The target is a barstar family protein from an unclassified Streptomyces.

Target sequence: MVDRLPVDEVAPESGLLYVARLDGRRMGDRDGVFARFQEELRLPDYFGWNWDALIDCLRDLRWLGAERCLLVVEHAEALLADHPGERAELLETLERLSAGSAGGAGRGRVPLRVVLLAD

Starting binder sequence: QLGFKFPFLFKAGIIEMTREELKELYEEALEEFKRRLEEGEEEEAEEFREFVEDLEIVLKMIKEDEEKQ

Predicted starting complex, target first:
Amino acid sequence: MVDRLPVDEVAPESGLLYVARLDGRRMGDRDGVFARFQEELRLPDYFGWNWDALIDCLRDLRWLGAERCLLVVEHAEALLADHPGERAELLETLERLSAGSAGGAGRGRVPLRVVLLAD
Amino acid sequence: QLGFKFPFLFKAGIIEMTREELKELYEEALEEFKRRLEEGEEEEAEEFREFVEDLEIVLKMIKEDEEKQ
Repeated sequence: MVDRLPVDEVAPESGLLYVARLDGRRMGDRDGVFARFQEELRLPDYFGWNWDALIDCLRDLRWLGAERCLLVVEHAEALLADHPGERAELLETLERLSAGSAGGAGRGRVPLRVVLLAD
Repeated sequence: QLGFKFPFLFKAGIIEMTREELKELYEEALEEFKRRLEEGEEEEAEEFREFVEDLEIVLKMIKEDEEKQ
């Protein structure tokens, strides 16, 4: 019988950052966006597969088990490229969430940083 | 605060970056981190530490993709 606690019980410092990598070429429409975000951020079972639900999840992120999250969108020029209204709304949302998290504000909130890469 | 390229990742107006722009941003962020440490400004340097670490992760992803090609 093992007396010691597993190392993973003290690993908040070793698992402090969650990195999600999203391919903009697979997010050409809203269904692709929801699917990629659900898979890469492991969105919970209560995710409702609509924009409001996605935004609510992005404000939370506590299921990731990390202290902060880095979201990298590659091929960002392809993200919702034929849906400019939805693209603008998503980018504005990501900008607000990223801008508000630099200082680790609010207890229990997982800070989010977003990086958009072209090419 | 510093007023360089860092604000566009922290404020409204996020812009898409090329790989070369990301490398330049990383080099600037690393230089500021080192400078703040050398001047004993540990709290301000800590703000740059996370930023530098995050940029290094993204640059590593890019390098790994290039090696797969």

Structures and outcomes alike are computed: a score of the predicted interface, not an experiment, settles each comparison.

What does R19S do, given that the binder's R19, in its first helix, only grazes the target's D119? The design ties by the score, so the starting sequence remains the current lead. S19 hydrogen bonds to D119, apparently to little effect.

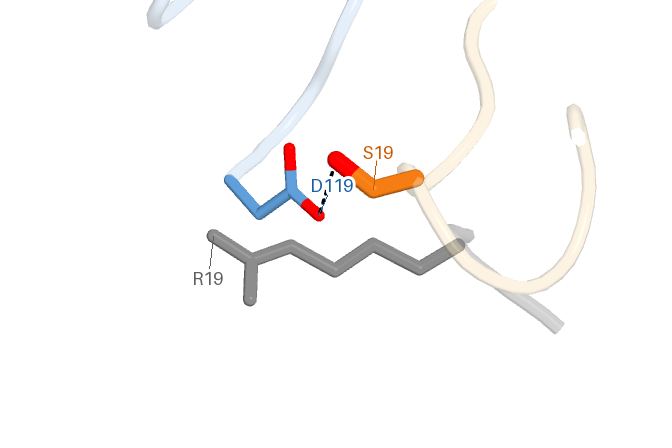
R19S beside target D119, with the old side chain gray, the new one orange and the target blue. Here and below, any dashes link polar atoms that lie close in one sampled model; the text follows the consensus of the predictions, so the two can differ.

How do G13K and D54Q fare together? The binder's loop residue G13 brushes target E95, while D54, in the second helix, forms salt bridges with target R68 and R113 and rests against L70. The score is about level, and neither change is kept. K13 pairs with target E95, and Q54 meets target L17 and hydrogen bonds to R113, so gains may offset losses.

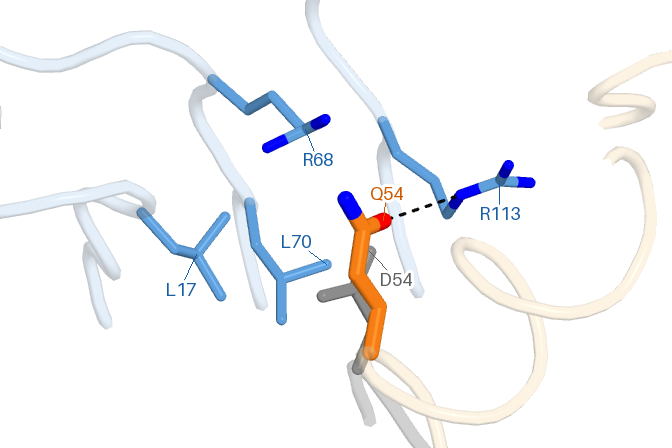
D54Q among target L17, R68, L70 and R113.

What about F10V with V58N? Binder F10, in the loop, skims target R113, and V58, in the second helix, sits against target V72 and V115. By the score, this design is far inferior. No reliable pose emerges. A polar asparagine facing two valines is a plausible cause, though F10V may contribute.

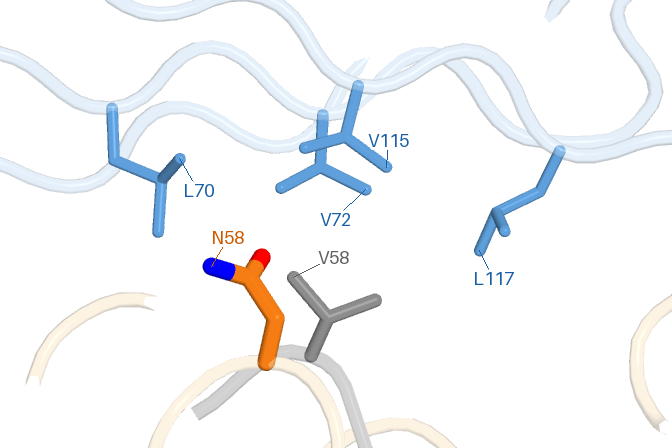
V58N laid onto the earlier pose, with target L70, V72, V115 and L117.

What happens with I14P and V58A, where the binder's strand residue I14 touches target E95 and L116, and V58 covers target V72 and V115? The result is inferior by the score. P14 keeps only E95, and A58 hardly reaches V72. Both changes remove hydrophobic contact, and either could be responsible.

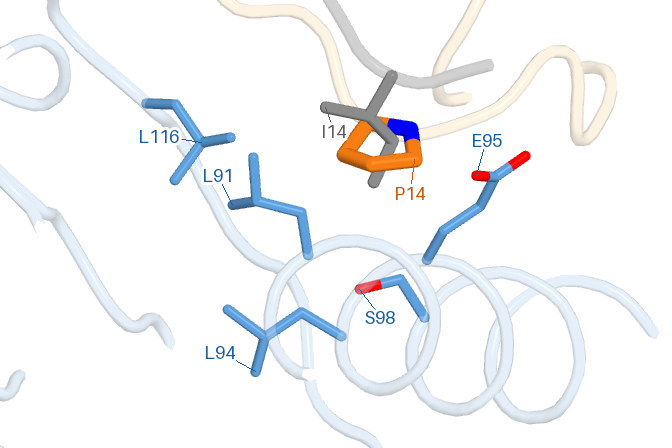
I14P facing target L91, L94, E95, S98 and L116.

How does F10R with I62Y compare, when F10 lightly touches target R113 and I62, in the second helix, leans on target L117? It scores as inferior to the current lead. Y62 still meets L117, while R10 finds no lasting partner. These contacts do not explain the drop.

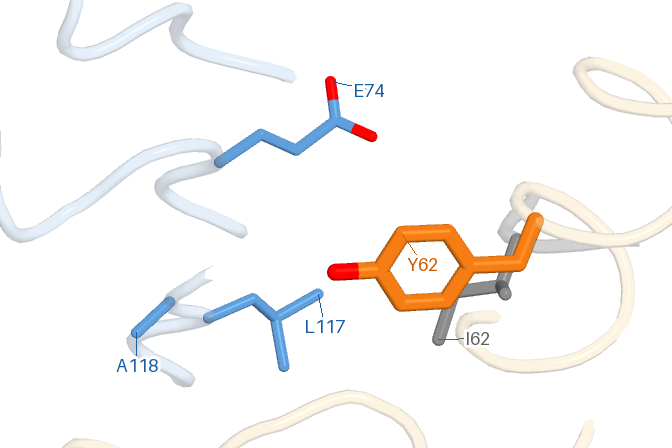
I62Y near target E74, L117 and A118.

What follows from G13S and M17Q? Binder G13 grazes target E95, and the strand residue M17 pairs its backbone with target L116 and A118. The score hardly moves, and the changes are set aside. Q17 preserves the pairing, which uses no side-chain atoms. S13 reaches target E95, S98 and A99, and binder I15 bonds to target V114, perhaps balancing a lost salt bridge between binder E16 and target R87.

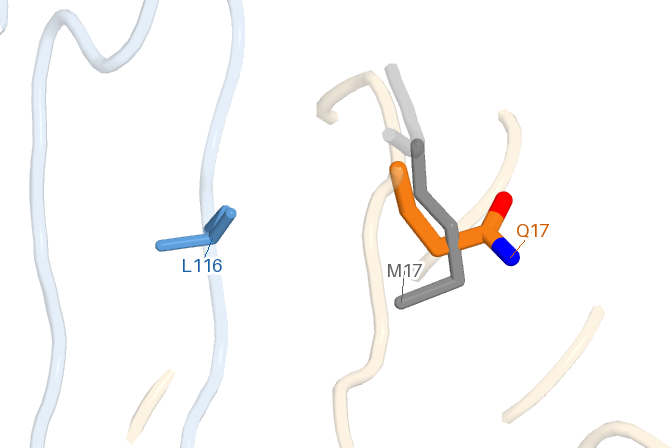
M17Q beside target L116, with the old binder laid onto the new pose.

Does F10I alone make a difference to a residue that only skims target R113? By the score it is a draw, so F10 stays. I10 is just as peripheral, and a new backbone bond from binder I15 to target V114 brings no evident advantage.

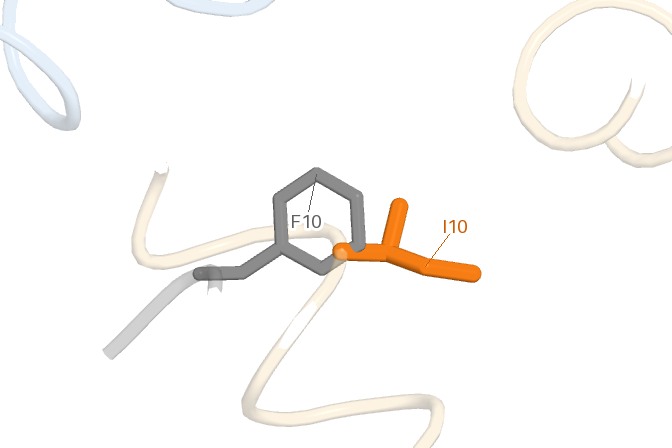
F10I, with the old binder laid onto the new pose and no target residue close enough to draw.

What does F51N do in the second helix, where F51 has only glancing contact with target R113? The design is inferior by the score. N51 also grazes R113, but binder D54 and I57 lose their packing against target R113 and L70, respectively. The phenylalanine may help hold its helix in position.

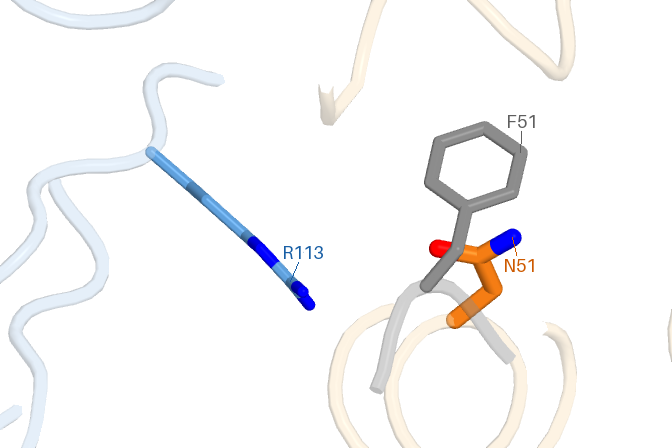
F51N beside target R113.

How does R19K fare at the binder's faint contact with target D119? It scores about the same and is not adopted. K19 brushes target A118 and D119, and a similar charge in a similarly loose position probably alters little.

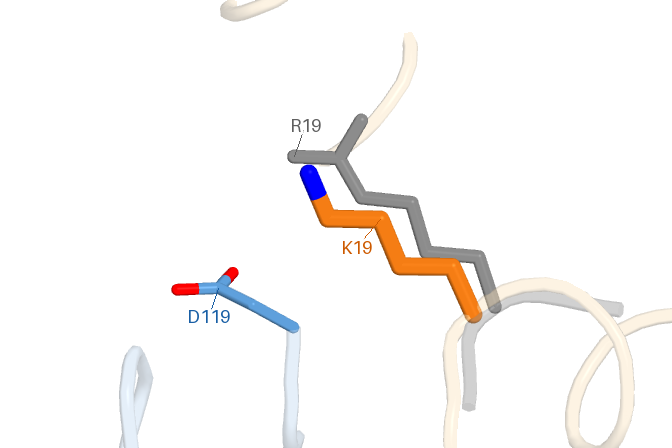
R19K beside target D119.

What comes of I14F, on the strand where I14 lies against target E95 and L116? This design is superior by the score and becomes the current lead. F14 keeps both partners and adds target L91, L94 and V114. The pose shifts, and the backbones of binder A12, G13 and I15 gain hydrogen bonds to target R113, S98 and V114, respectively, although E16 loses its bridge to target R87. The larger ring probably fills the hydrophobic space between the target's helix and strand, helping to seat the binder's strand.

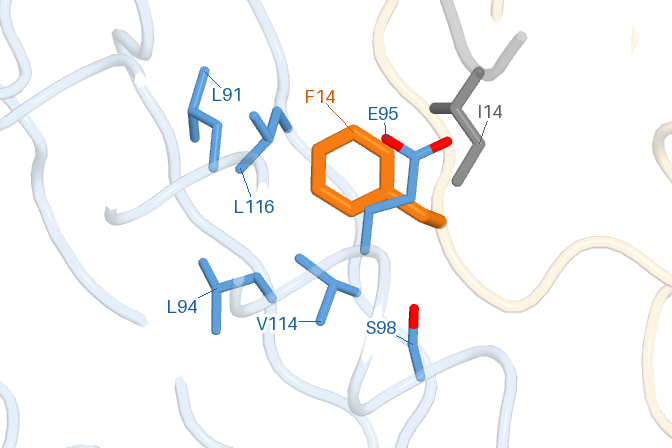
I14F among target L91, L94, E95, S98, V114 and L116, with the old binder laid onto the new pose.

With F14 in place, what does I15N do? Binder I15 pairs its backbone with target V114 and L116 and lays its side chain on V115. The score rates the design inferior. N15 holds no stable contact, and binder A12 and G13 lose their backbone bonds to the target, even as E16 regains target R87. Asparagine is polar and less suited to strands, which may loosen this stretch.

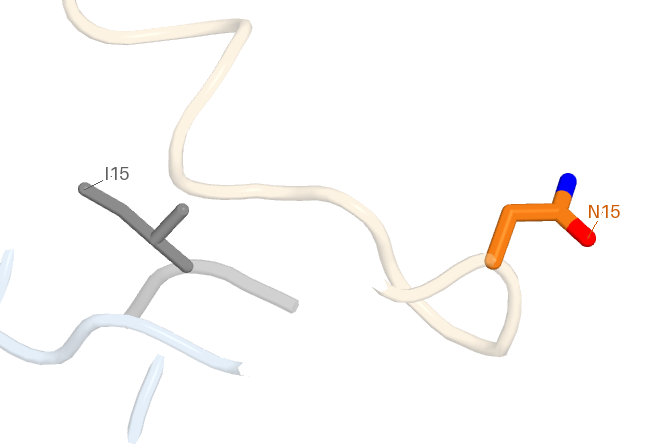
I15N, with the old binder laid onto the new pose and no target residue near enough to show.

How does F51M compare, given F51's slight contact with target R113? It is inferior to the current lead by the score. M51 still grazes R113, which now bonds to binder F10 instead of A12, while binder R19 and L22 lose contacts with target A118 and L117. Such distant effects suggest that the ring supports the binder's own shape.

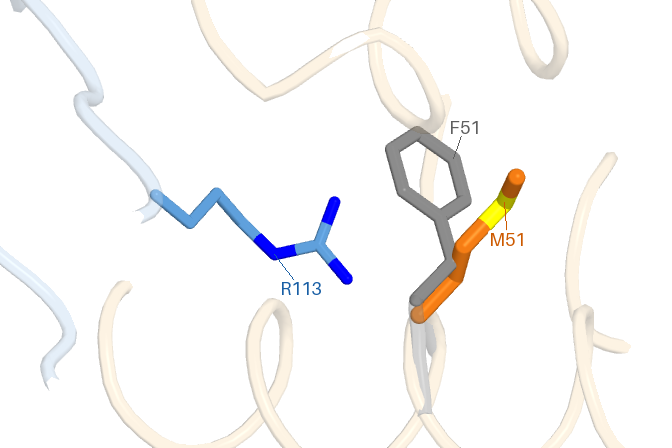
F51M beside target R113.

What about A12L with E16R, where the backbone of binder A12 bonds to target R113 and E16 rests on target L116? The score is essentially unchanged, and neither is carried forward. Both contacts survive, presumably because neither requires a particular side chain. R16 now sits near the like-charged target R87, and F14 loses target L91, without apparent net cost.

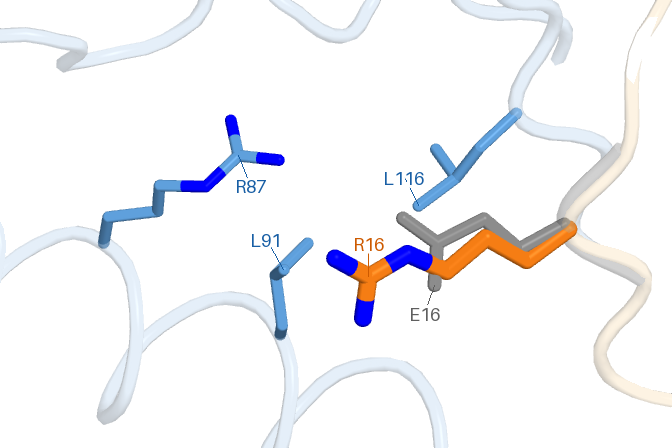
E16R near target R87, L91 and L116.

What do M17F and D65Q do together? Binder M17 pairs with the backbone of target L116 and A118, while D65, in the second helix, bridges to target R21 beside the like-charged E74. The design is far inferior by the score. F17 retains the pairing, Q65 trades the salt bridge for a hydrogen bond to E74, and binder L22 leaves target L117. The lost charge pair or the bulkier ring could be to blame.

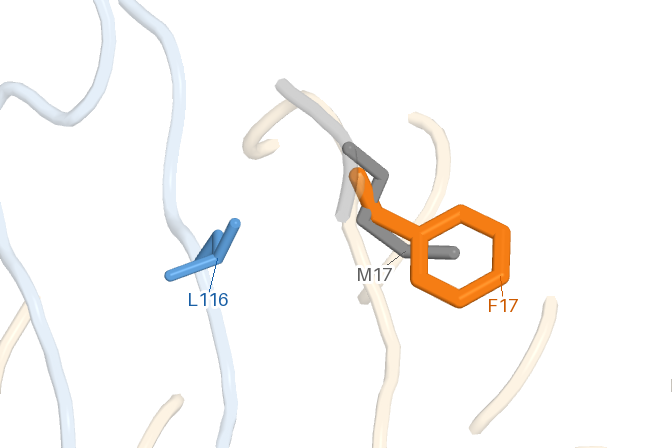
M17F beside target L116.

How do I15P and E50R fare? Binder I15 pairs with the target's strand, and E50, in the second helix, forms salt bridges with target R68 and R113. By the score, the pair is inferior. The pose moves, both new residues make only marginal contact, and binder A12 and G13 lose their backbone bonds. Proline cannot donate a backbone hydrogen bond, and arginine should be repelled by arginines, so either may hurt.

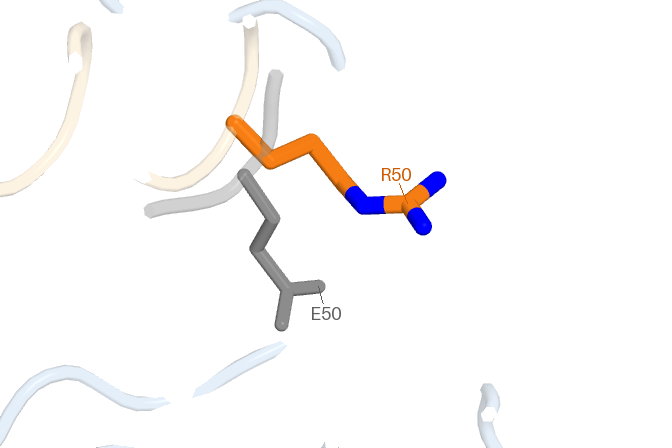
E50R, with the old binder laid onto the new pose and no target residue within drawing range.

What happens when R19S comes with K60E? In the current lead, R19 has a backbone bond to target A118 and a salt bridge with D119, while K60, in the second helix, has no regular target partner. The design is superior by the score, and both changes join F14 in the current lead. S19 hydrogen bonds to D119, E16 recovers its bridge to target R87, and E60 stays out of steady contact. A more negative binder may suit this arginine-rich surface, but neither change can take the credit alone: R19S was tested singly only before I14F.

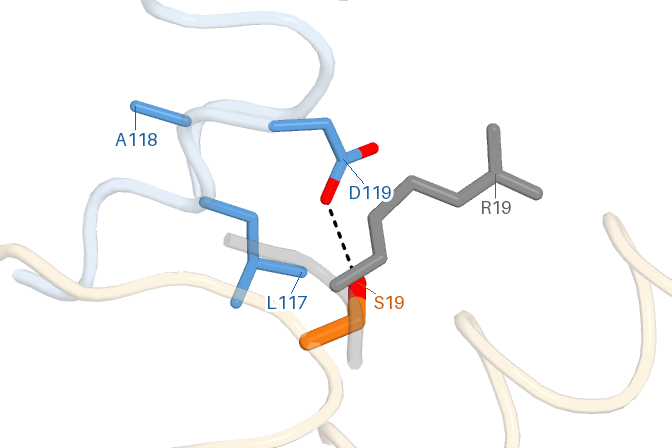
R19S near target L117, A118 and D119.

What of I15M with E60A, where I15 bonds to target V114 and L116 and touches V115, and E60 has no settled contact? The score calls it even, leaving the current lead in place. M15 keeps both backbone bonds without the V115 packing, while binder E50 and F51 lose contacts with target R113. This suggests that strand pairing is what matters most at position 15.

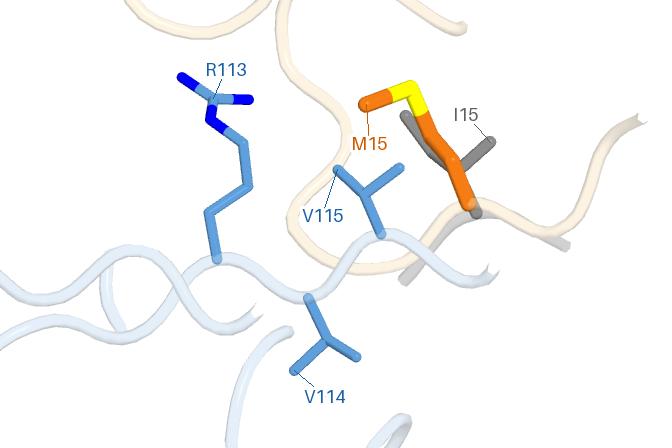
I15M alongside target R113, V114 and V115.

How does I15N with I57V compare, when I15 pairs with the target's strand and I57, in the second helix, covers target V19 and L70? This one is far inferior by the score. The pose shifts, N15 merely brushes target L116, V57 keeps only L70, and binder A12 and G13 lose their backbone bonds. Both the strand and the helix may contribute to the loss.

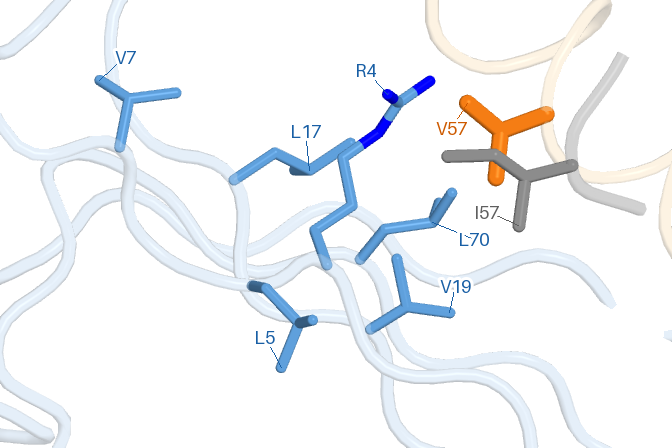
I57V among target R4, L5, V7, L17, V19 and L70.

And what does I15N alone do to the current lead, where I15 engages target V114, V115 and L116? By the score it too is far inferior. N15 again only grazes L116, and the backbone bonds of binder A12 and G13 disappear. The asparagine suffices for a large drop without I57V, probably by undoing the strand pairing.

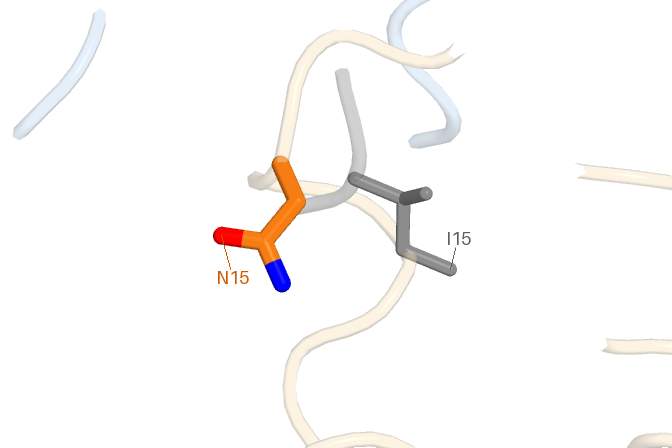
I15N, with the old binder laid onto the new pose and no target residue close enough to appear.

The best design overall carries I14F, R19S and K60E. It is far superior to the start by the score, and its interface is predicted with confidence.

Final binder sequence: QLGFKFPFLFKAGFIEMTSEELKELYEEALEEFKRRLEEGEEEEAEEFREFVEDLEIVLEMIKEDEEKQ

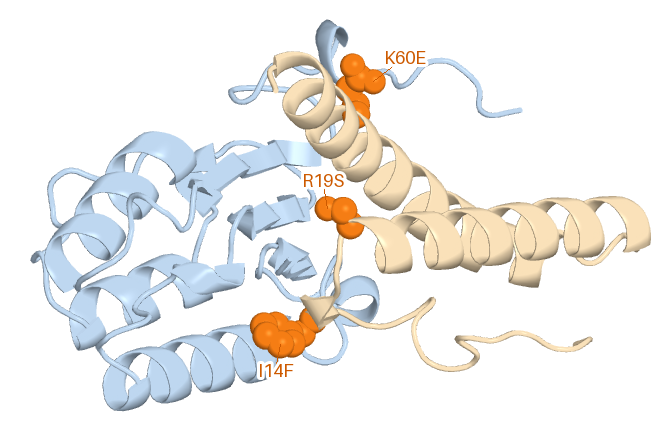
The final complex, with the target pale blue, the binder pale orange and the side chains changed by I14F, R19S and K60E as orange spheres.

The predictions favor a binder that pairs its backbone, at positions 13, 15 and 17, with target V114, L116 and A118. Position 14 does best with a large aromatic side chain reaching target L91 and L94. Position 15 calls for a hydrophobic residue comfortable in a strand, such as isoleucine or methionine.

Along the second helix, the favored design sets hydrophobic I57, V58, M61 and I62 against target V19, L70, V72, V115 and L117, and keeps phenylalanine at 51 despite its modest contact. Acidic residues flank this patch: binder E50 and D54 face target R68 and R113, and binder E64 and D65 face target R21. Serine at 19 and glutamate at 60 are favored as a pair, while binder positions 12, 13 and 16 appear tolerant.

The predictions argue most directly against asparagine at 15 and asparagine or methionine at 51. On the less certain evidence of combined changes, they also discourage proline in the strand, a small or polar residue at 58, aromatic rings at 17 or 62, and giving up the negative charge at 50 or 65.